Q: Which surface of the target does the binder cover?

A: The target is a bacterial flavin reductase family protein. The binder, a nanobody, covers a positively charged helix near the N-terminus, a second helix, and the neighbouring strands and loops. All structures and binding changes here are computed by a model, not measured.

Q: Here is the target sequence: MEIDPRTFRKAMGCFATGVTVATVRAADGRLGGVTISSFTSVSLDPPLVLFCLDKKASDLEVFRAGSHFAIHVLRAEQKELSIHFASSKADKWAGIAQTPGIDGTPILSHCLAVYQCKTERIHDEGDHIVLIGRIVKLDYDAGGQPLVYFRGNYAEIA

And the starting nanobody: QVQLVESGGGLVQAGGSLRLSCAASRSLLSLMDVGWYRQAPGKQRELVADITSDGRTKYADSVKGRFTIARDNAKNTAYLQMNSLKPEDTAVYYCNAIAYLGLNMDLWGQGTQVTVSS

The two are predicted to dock like this:
């Protein structure tokens, strides 16, 4: 029995998510950044999170090579940043303000939360990889509204 | 915002041809699977052609041999070439683009009318 890919995507869209941007710096100085809705927490002790990255992503090899990554939970006002890091543009980092985090990982400003992670493990799972990160530093804003994704579109919390 | 815009619709006699275009407002289409749907009055929207990001194609039985879907990633555009048109092809045609590159994107255009006169 085969699952039709379009049916699969519509069904997965029923699960509302926040929106994140994952960032990474490889030892050779290359930067990677990608918009991700497949983020979740995994464990409290140790403090683990994961996200899933398509093997077709242009920055795949930067994420494989980096020792650390950062997850940025986006605010409702940051839709354009989400679209930017979801795009196929060759130079995603031109004009993007960022500061160095742990191990030089690019940190984006004004996000709802930032989780700086050491890469714990990478798994191959079909057409994606799963990156498991151990949080080594986190920041969050107790206020503010999240950017939400539902049924293939941006949405708001009421 | 990412917008999909269809063009190329219109009135054509049976046996004629039209080429529909779907352009994205951002450089995203090369990462996406693109489908063309159509909806005639009083009917449900149906998939007529699909092309994956890596170029694999699929067609509804009703259009096989007559319609060809293609993509031009450099122009951020997808096309539906419709040949040997029949009155039953009359519908509003919608472009749909979907992706799994981190977001489960599901984008729709506003539609373009195709009318095939007998």
């Amino acid at each position: 029995m085969e699952i039709d890919p379009r049916t699969f995507r519509k069904a997965m869209g029923c699960f509302a998510t926040g929106v994140t941007v994952a960032t990474v710096r490889a030892a050779d100085g290359r930067l990677g950044g990608v918009t991700i809705s497949s983020f979740t927490s995994v464990s409290l002790d140790p403090p683990l999170v994961l996200f899933c990255l398509d093997k077709k992503a242009s920055d795949l090899e930067v994420f494989r090579a980096g020792s650390h990554f950062a997850i940025h939970v986006l605010r409702a006002e940051q839709k354009e940043l989400s679209i930017h890091f979801a795009s196929s543009k060759a130079d995603k980092w031109a004009g993007i303000a960022q500061t160095p985090g742990i191990d030089g990982t690019p940190i984006l400003s004004h996000c709802l939360a930032v989780y700086q992670c050491k890469t714990e493990r990478i798994h191959d799972e079909g057409d994606h990889i799963v990156l498991i990160g151990r949080i080594v530093k986190l920041d969050y804003d107790a206020g503010g509204q999240p950017l939400v994704y539902f049924r293939g579109n941006y949405a708001e919390i009421a | 915002q990412v917008q999909l815009v269809e063009s190329g619709g219109g009135l054509v006699q049976a046996g004629g041809s039209l080429r529909l275009s779907c352009a994205a407002s951002r450089s995203l289409l090369s990462l996406m699977d693109v489908g063309w749907y159509r909806q005639a009055p009083g009917k449900q929207r149906e998939l007529v052609a699909d092309i994956t990001s890596d170029g694999r194609t699929k067609y509804a039985d009703s259009v096989k041999g007559r319609f060809t879907i293609a993509r031009d990633n450099a122009k951020n555009t997808a096309y539906l070439q419709m040949n040997s048109l029949k009155p039953e092809d009359t519908a509003v045609y919608y472009c749909n683009a979907i992706a799994y590159l981190g977001l489960n994107m599901d984008l729709w255009g506003q539609g373009t009318q195709v009318t095939v006169s007998s």

With residues numbered sequentially, not by an antibody scheme, how do the two meet?

A: Binder D50, D33 and D106 form salt bridges with target R6, R9 and K10, respectively. CDR1 also reaches target E80, I83, S87 and S88, while CDR3 extends toward target S37 and Y149.

Q: The first trial is L103P in the binder's CDR3. What does the leucine touch, and what happens?

A: It packs against target V19, T35 and Y149. With proline, the modelled interaction gets stronger, and L103P enters the running best. The proline rests on target A86 instead, and binder L31, K58 and I98 gain contacts with target K56, D4 and K10, respectively. Proline restricts the backbone, so it may hold the loop in a shape that seats the whole binder better.

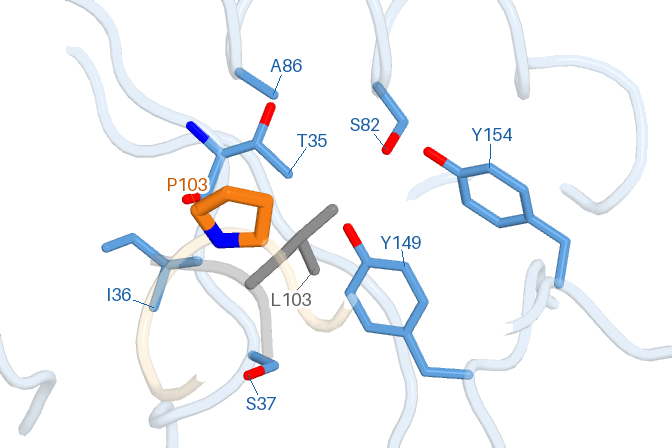
L103P near target T35, A86 and Y149, with the old side chain gray, the new one orange and target residues blue. In every panel, a dashed line is a polar contact in that particular model; some don't hold up in repeat predictions, and the text doesn't count them.

Q: What about S27T in CDR1?

A: Binder S27 makes backbone hydrogen bonds with target S88. The variant ranks far worse, and the model cannot place it with confidence. Threonine keeps the hydroxyl but branches next to the backbone, which may disturb that close pairing.

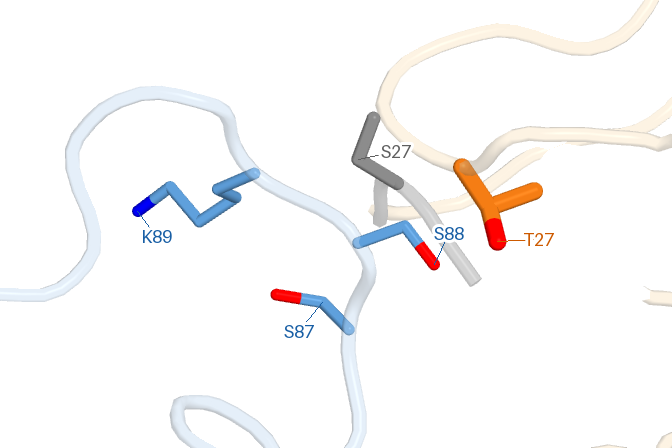
S27T beside target S87, S88 and K89.

Q: How do L101Q and G102N fare together in CDR3?

A: Binder L101 lies against target S38 and H128, and its backbone hydrogen-bonds to S37 and S38. The G102 backbone also bonds to S37. The pair is predicted to weaken binding greatly. Q101 still touches S38 and hydrogen-bonds to H128, but those backbone bonds disappear, and binder P103 shifts from target A86 to T35 and Y149. The loop seems to be reseated, though neither mutation can be singled out.

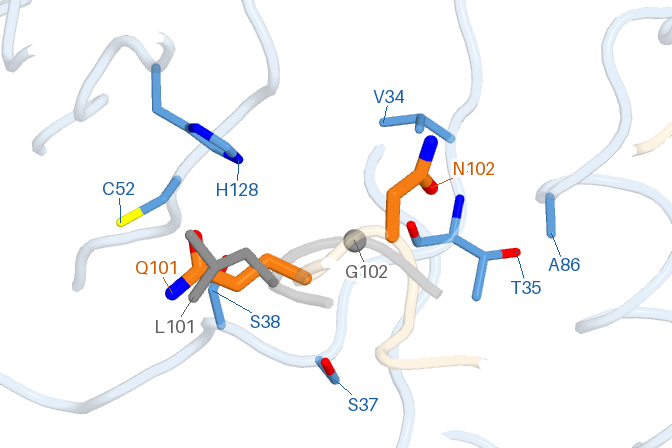
L101Q and G102N near target S37, S38 and H128.

Q: And L31V, back in CDR1?

A: Binder L31 packs against target D54 and K56. The valine version is expected to be a much weaker binder, with no dependable pose. Its shorter side chain may fail to reach those residues, or its branching may distort the loop.

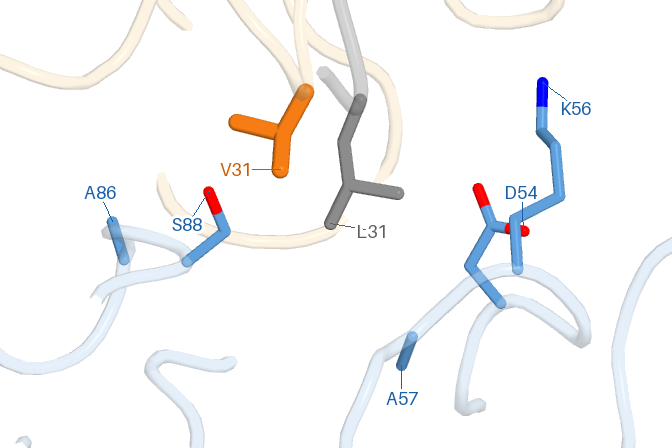
L31V near target D54, K56 and A57.

Q: The next trial combines A99G and M105L in CDR3. What changes?

A: Binder A99 only grazes target R9, and M105 lies loosely near target I83, A86, Y149, G152 and Y154. The pair ranks better, and both mutations are carried forward. L105 packs against Y149 and Y154, while G99 still just brushes R9. Binder I98 gains a backbone hydrogen bond to R9, although the bonds from binder L101 to target S38 and from G102 to S37 are lost. Leucine may fit the aromatic patch more snugly, and glycine may let the loop adjust, but their contributions cannot be separated.

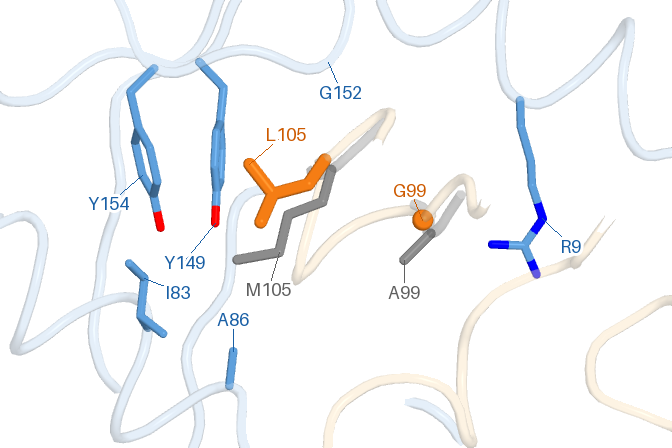
A99G and M105L with target R9, Y149 and Y154.

Q: What does S53Y do in CDR2?

A: The serine hydrogen-bonds to target K56. Tyrosine is predicted to strengthen binding and joins the running best. It hydrogen-bonds to target D54 and packs against both D54 and K56, while binder L31 gains contact with target A57. A broad ring with a polar tip plausibly suits this charged patch, covering the lysine's hydrocarbon stem while offering the aspartate a partner.

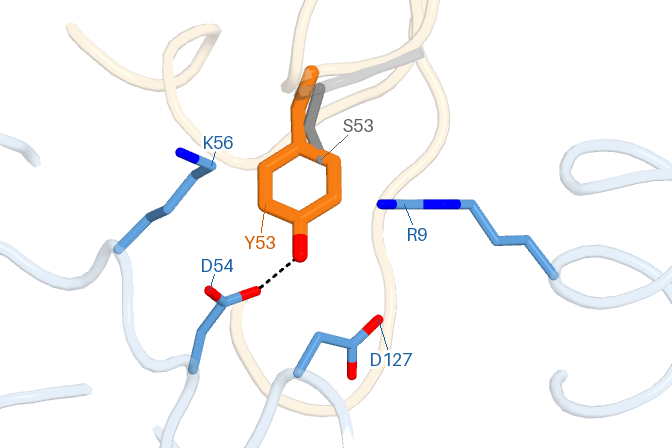
S53Y beside target D54 and K56.

Q: How about N96L, at the base of CDR3?

A: Binder N96 hydrogen-bonds to target R6. The modelled interaction gets much weaker, and no reliable placement emerges. Leucine is similar in size but its side chain cannot accept a hydrogen bond, so the arginine probably loses a polar partner.

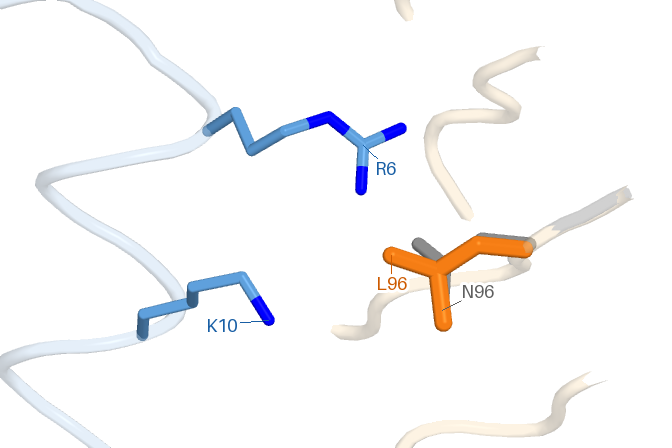
N96L laid onto the earlier design's pose, near target R6 and K10.

Q: What comes of Y53T with L105M?

A: Binder Y53 engages target D54 and K56, and L105 rests on target Y149 and Y154. This combination ranks far below the running best. T53 scarcely reaches target R9 and K56, and the restored methionine sits only loosely by the tyrosines. Packing fades at both sites, which likely explains the drop, though each mutation's share is unknown.

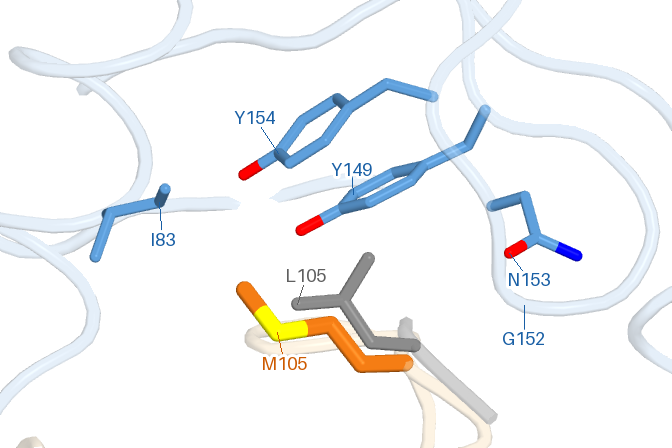
L105M near target I83, Y149 and Y154.

Q: What happens with I98T in CDR3?

A: Binder I98 packs against target R9 and K10, with a backbone hydrogen bond to R9. Threonine is predicted to weaken binding sharply, leaving the pose uncertain. It keeps the branching but offers less nonpolar surface, suggesting that the long stems of these basic residues favor a hydrophobic neighbour.

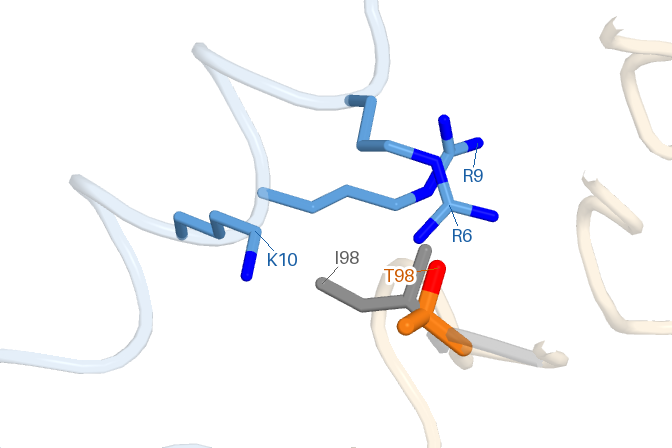
I98T beside target R6, R9 and K10.

Q: And N96R together with G99S?

A: Binder N96 bonds to target R6, while G99 hardly touches target R9. A much weaker binder is expected, and the model finds no convincing arrangement. Arginine would bring bulk and like charge next to R6, and serine could restrict the loop. Either or both could be responsible.

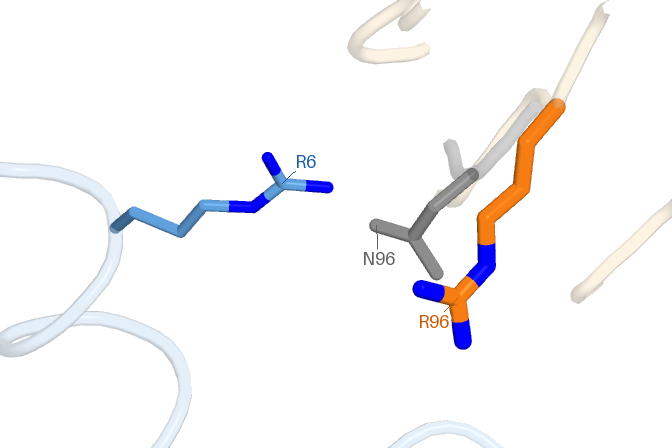
N96R next to target R6.

Q: What about G35N, at the end of CDR1?

A: Binder G35 makes only glancing contact with target R6. The mutation ranks far worse, with no trustworthy pose. So faint a contact does not explain this, but an added side chain might crowd R6 or the binder residues around it.

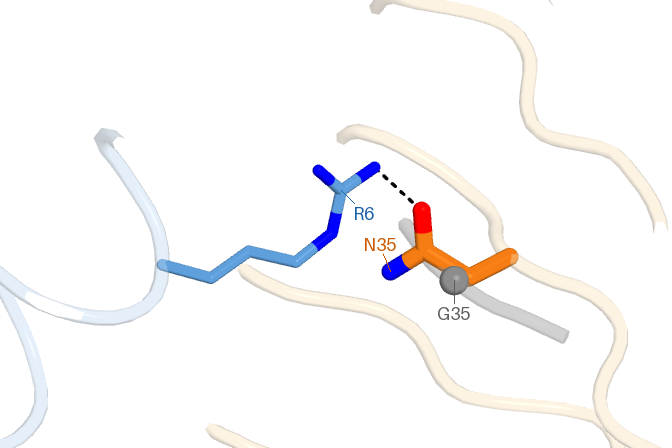
G35N near target R6.

Q: How does S30N in CDR1 compare?

A: Binder S30 just brushes target S88. Predicted binding is essentially unchanged, so the running best keeps serine. Asparagine only skims target K56 and S88, which suggests an edge position with room for another small polar residue.

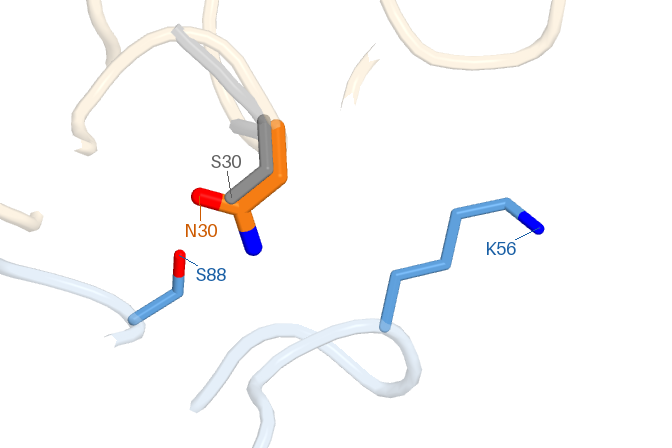
S30N near target K56 and S88.

Q: What if S30L is paired with I98E?

A: Binder S30 is barely in contact with target S88, whereas I98 lies against target R9 and K10. The modelled interaction becomes far weaker, and the binder's position is unresolved. Losing the isoleucine's packing is a plausible cause, but this trial cannot separate it from the effect of leucine at 30.

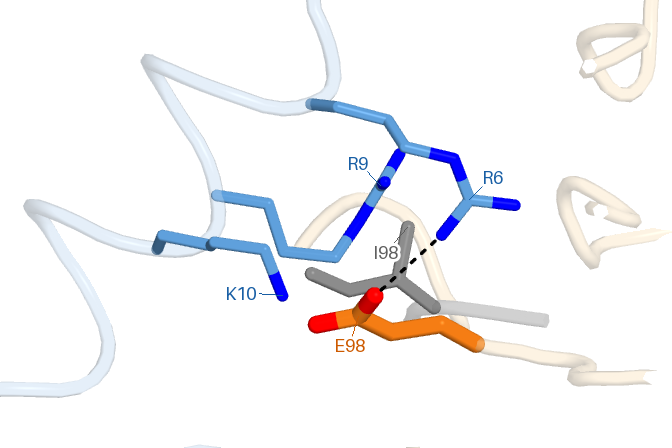
I98E with target R6, R9 and K10.

Q: And I98E alone?

A: It replaces the same isoleucine on target R9 and K10, and it too ranks far worse, without a credible pose. I98E is therefore enough for a large drop, and the effect of S30L stays unknown. Glutamate might seem a natural partner for these positive residues, but together with I98T the result suggests that nonpolar packing matters more here than opposite charge.

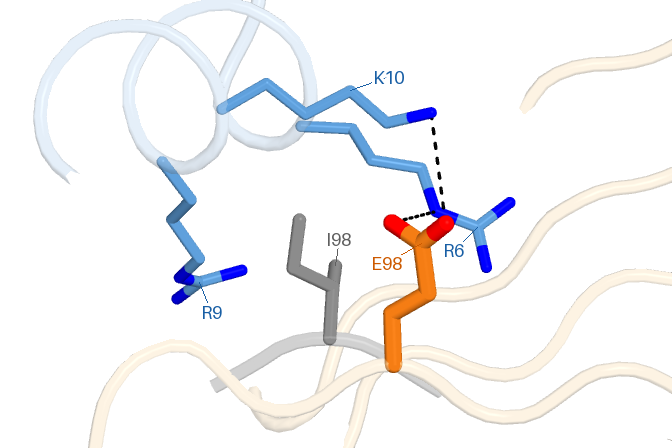
I98E on its own, beside target R6, R9 and K10.

Q: What does V34L do in CDR1?

A: Binder V34 has only marginal contact with target R6. The variant ranks about level with the running best and is not kept. L34 makes a backbone hydrogen bond to R6, but binder L28 loses its packing on target A86, and G102 loses a backbone bond to target Y149. The gain and losses may cancel.

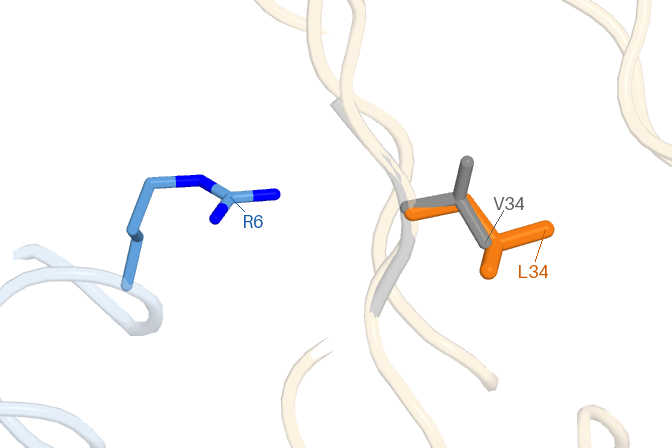
V34L near target R6.

Q: And N104D in CDR3?

A: Binder N104 packs against target Y149. Aspartate is predicted to weaken binding severely, and the model settles on no firm pose. The shape hardly changes, so the likely trouble is a partly buried negative charge or the loss of the amide's hydrogen-bond donor.

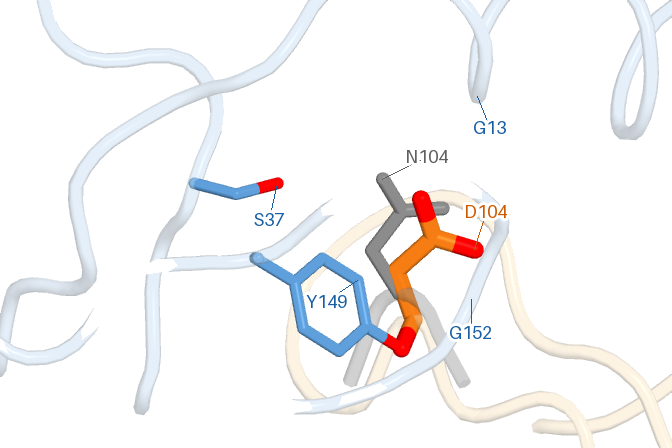
N104D among target G13, S37, Y149 and G152.

Q: Which design is best overall?

A: The one carrying S53Y, A99G, L103P and M105L. It ranks far better than the start and has a confidently predicted interface, though whether it really binds is unknown.

Its sequence is: QVQLVESGGGLVQAGGSLRLSCAASRSLLSLMDVGWYRQAPGKQRELVADITYDGRTKYADSVKGRFTIARDNAKNTAYLQMNSLKPEDTAVYYCNAIGYLGPNLDLWGQGTQVTVSS

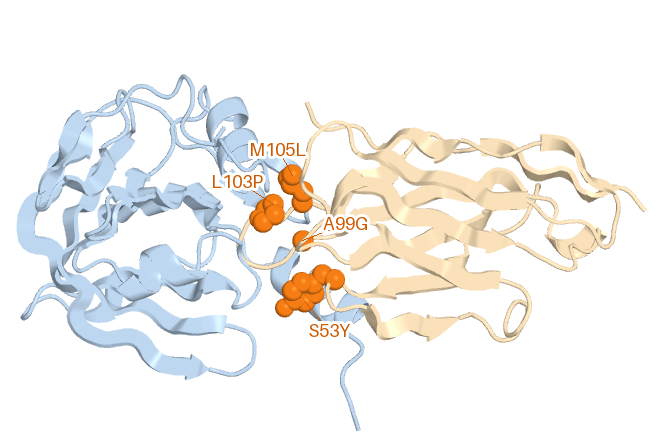
The whole final complex, with the target pale blue, the binder pale orange and side chains that differ from the start as orange spheres.

Q: What does this target want from a binder?

A: Around the target's basic helix, the predictions favor a mix of charge, polarity and packing. Binder D50, D33 and D106 pair with target R6, R9 and K10, although these aspartates are not varied here. Binder N96 offers R6 a neutral hydrogen-bond partner, and hydrophobic I98 covers R9 and K10.

Elsewhere, they favor binder Y53 and L31 against target D54 and K56, and a small S27 beside target S88. The preferred CDR3 has proline at 103 on target A86, leucine at 105 on Y149 and Y154 (adopted together with G99), and neutral N104 on Y149. It also keeps L101 and G102, with L101 against target S37, S38 and H128.

The predictions disfavor threonine or glutamate at binder 98, leucine at 96, aspartate at 104, threonine at 27, valine at 31 and asparagine in place of G35. S30N and V34L are tolerated without gain. Even beside a strongly positive patch, the model favors keeping a well-packed nonpolar side chain over adding another acid.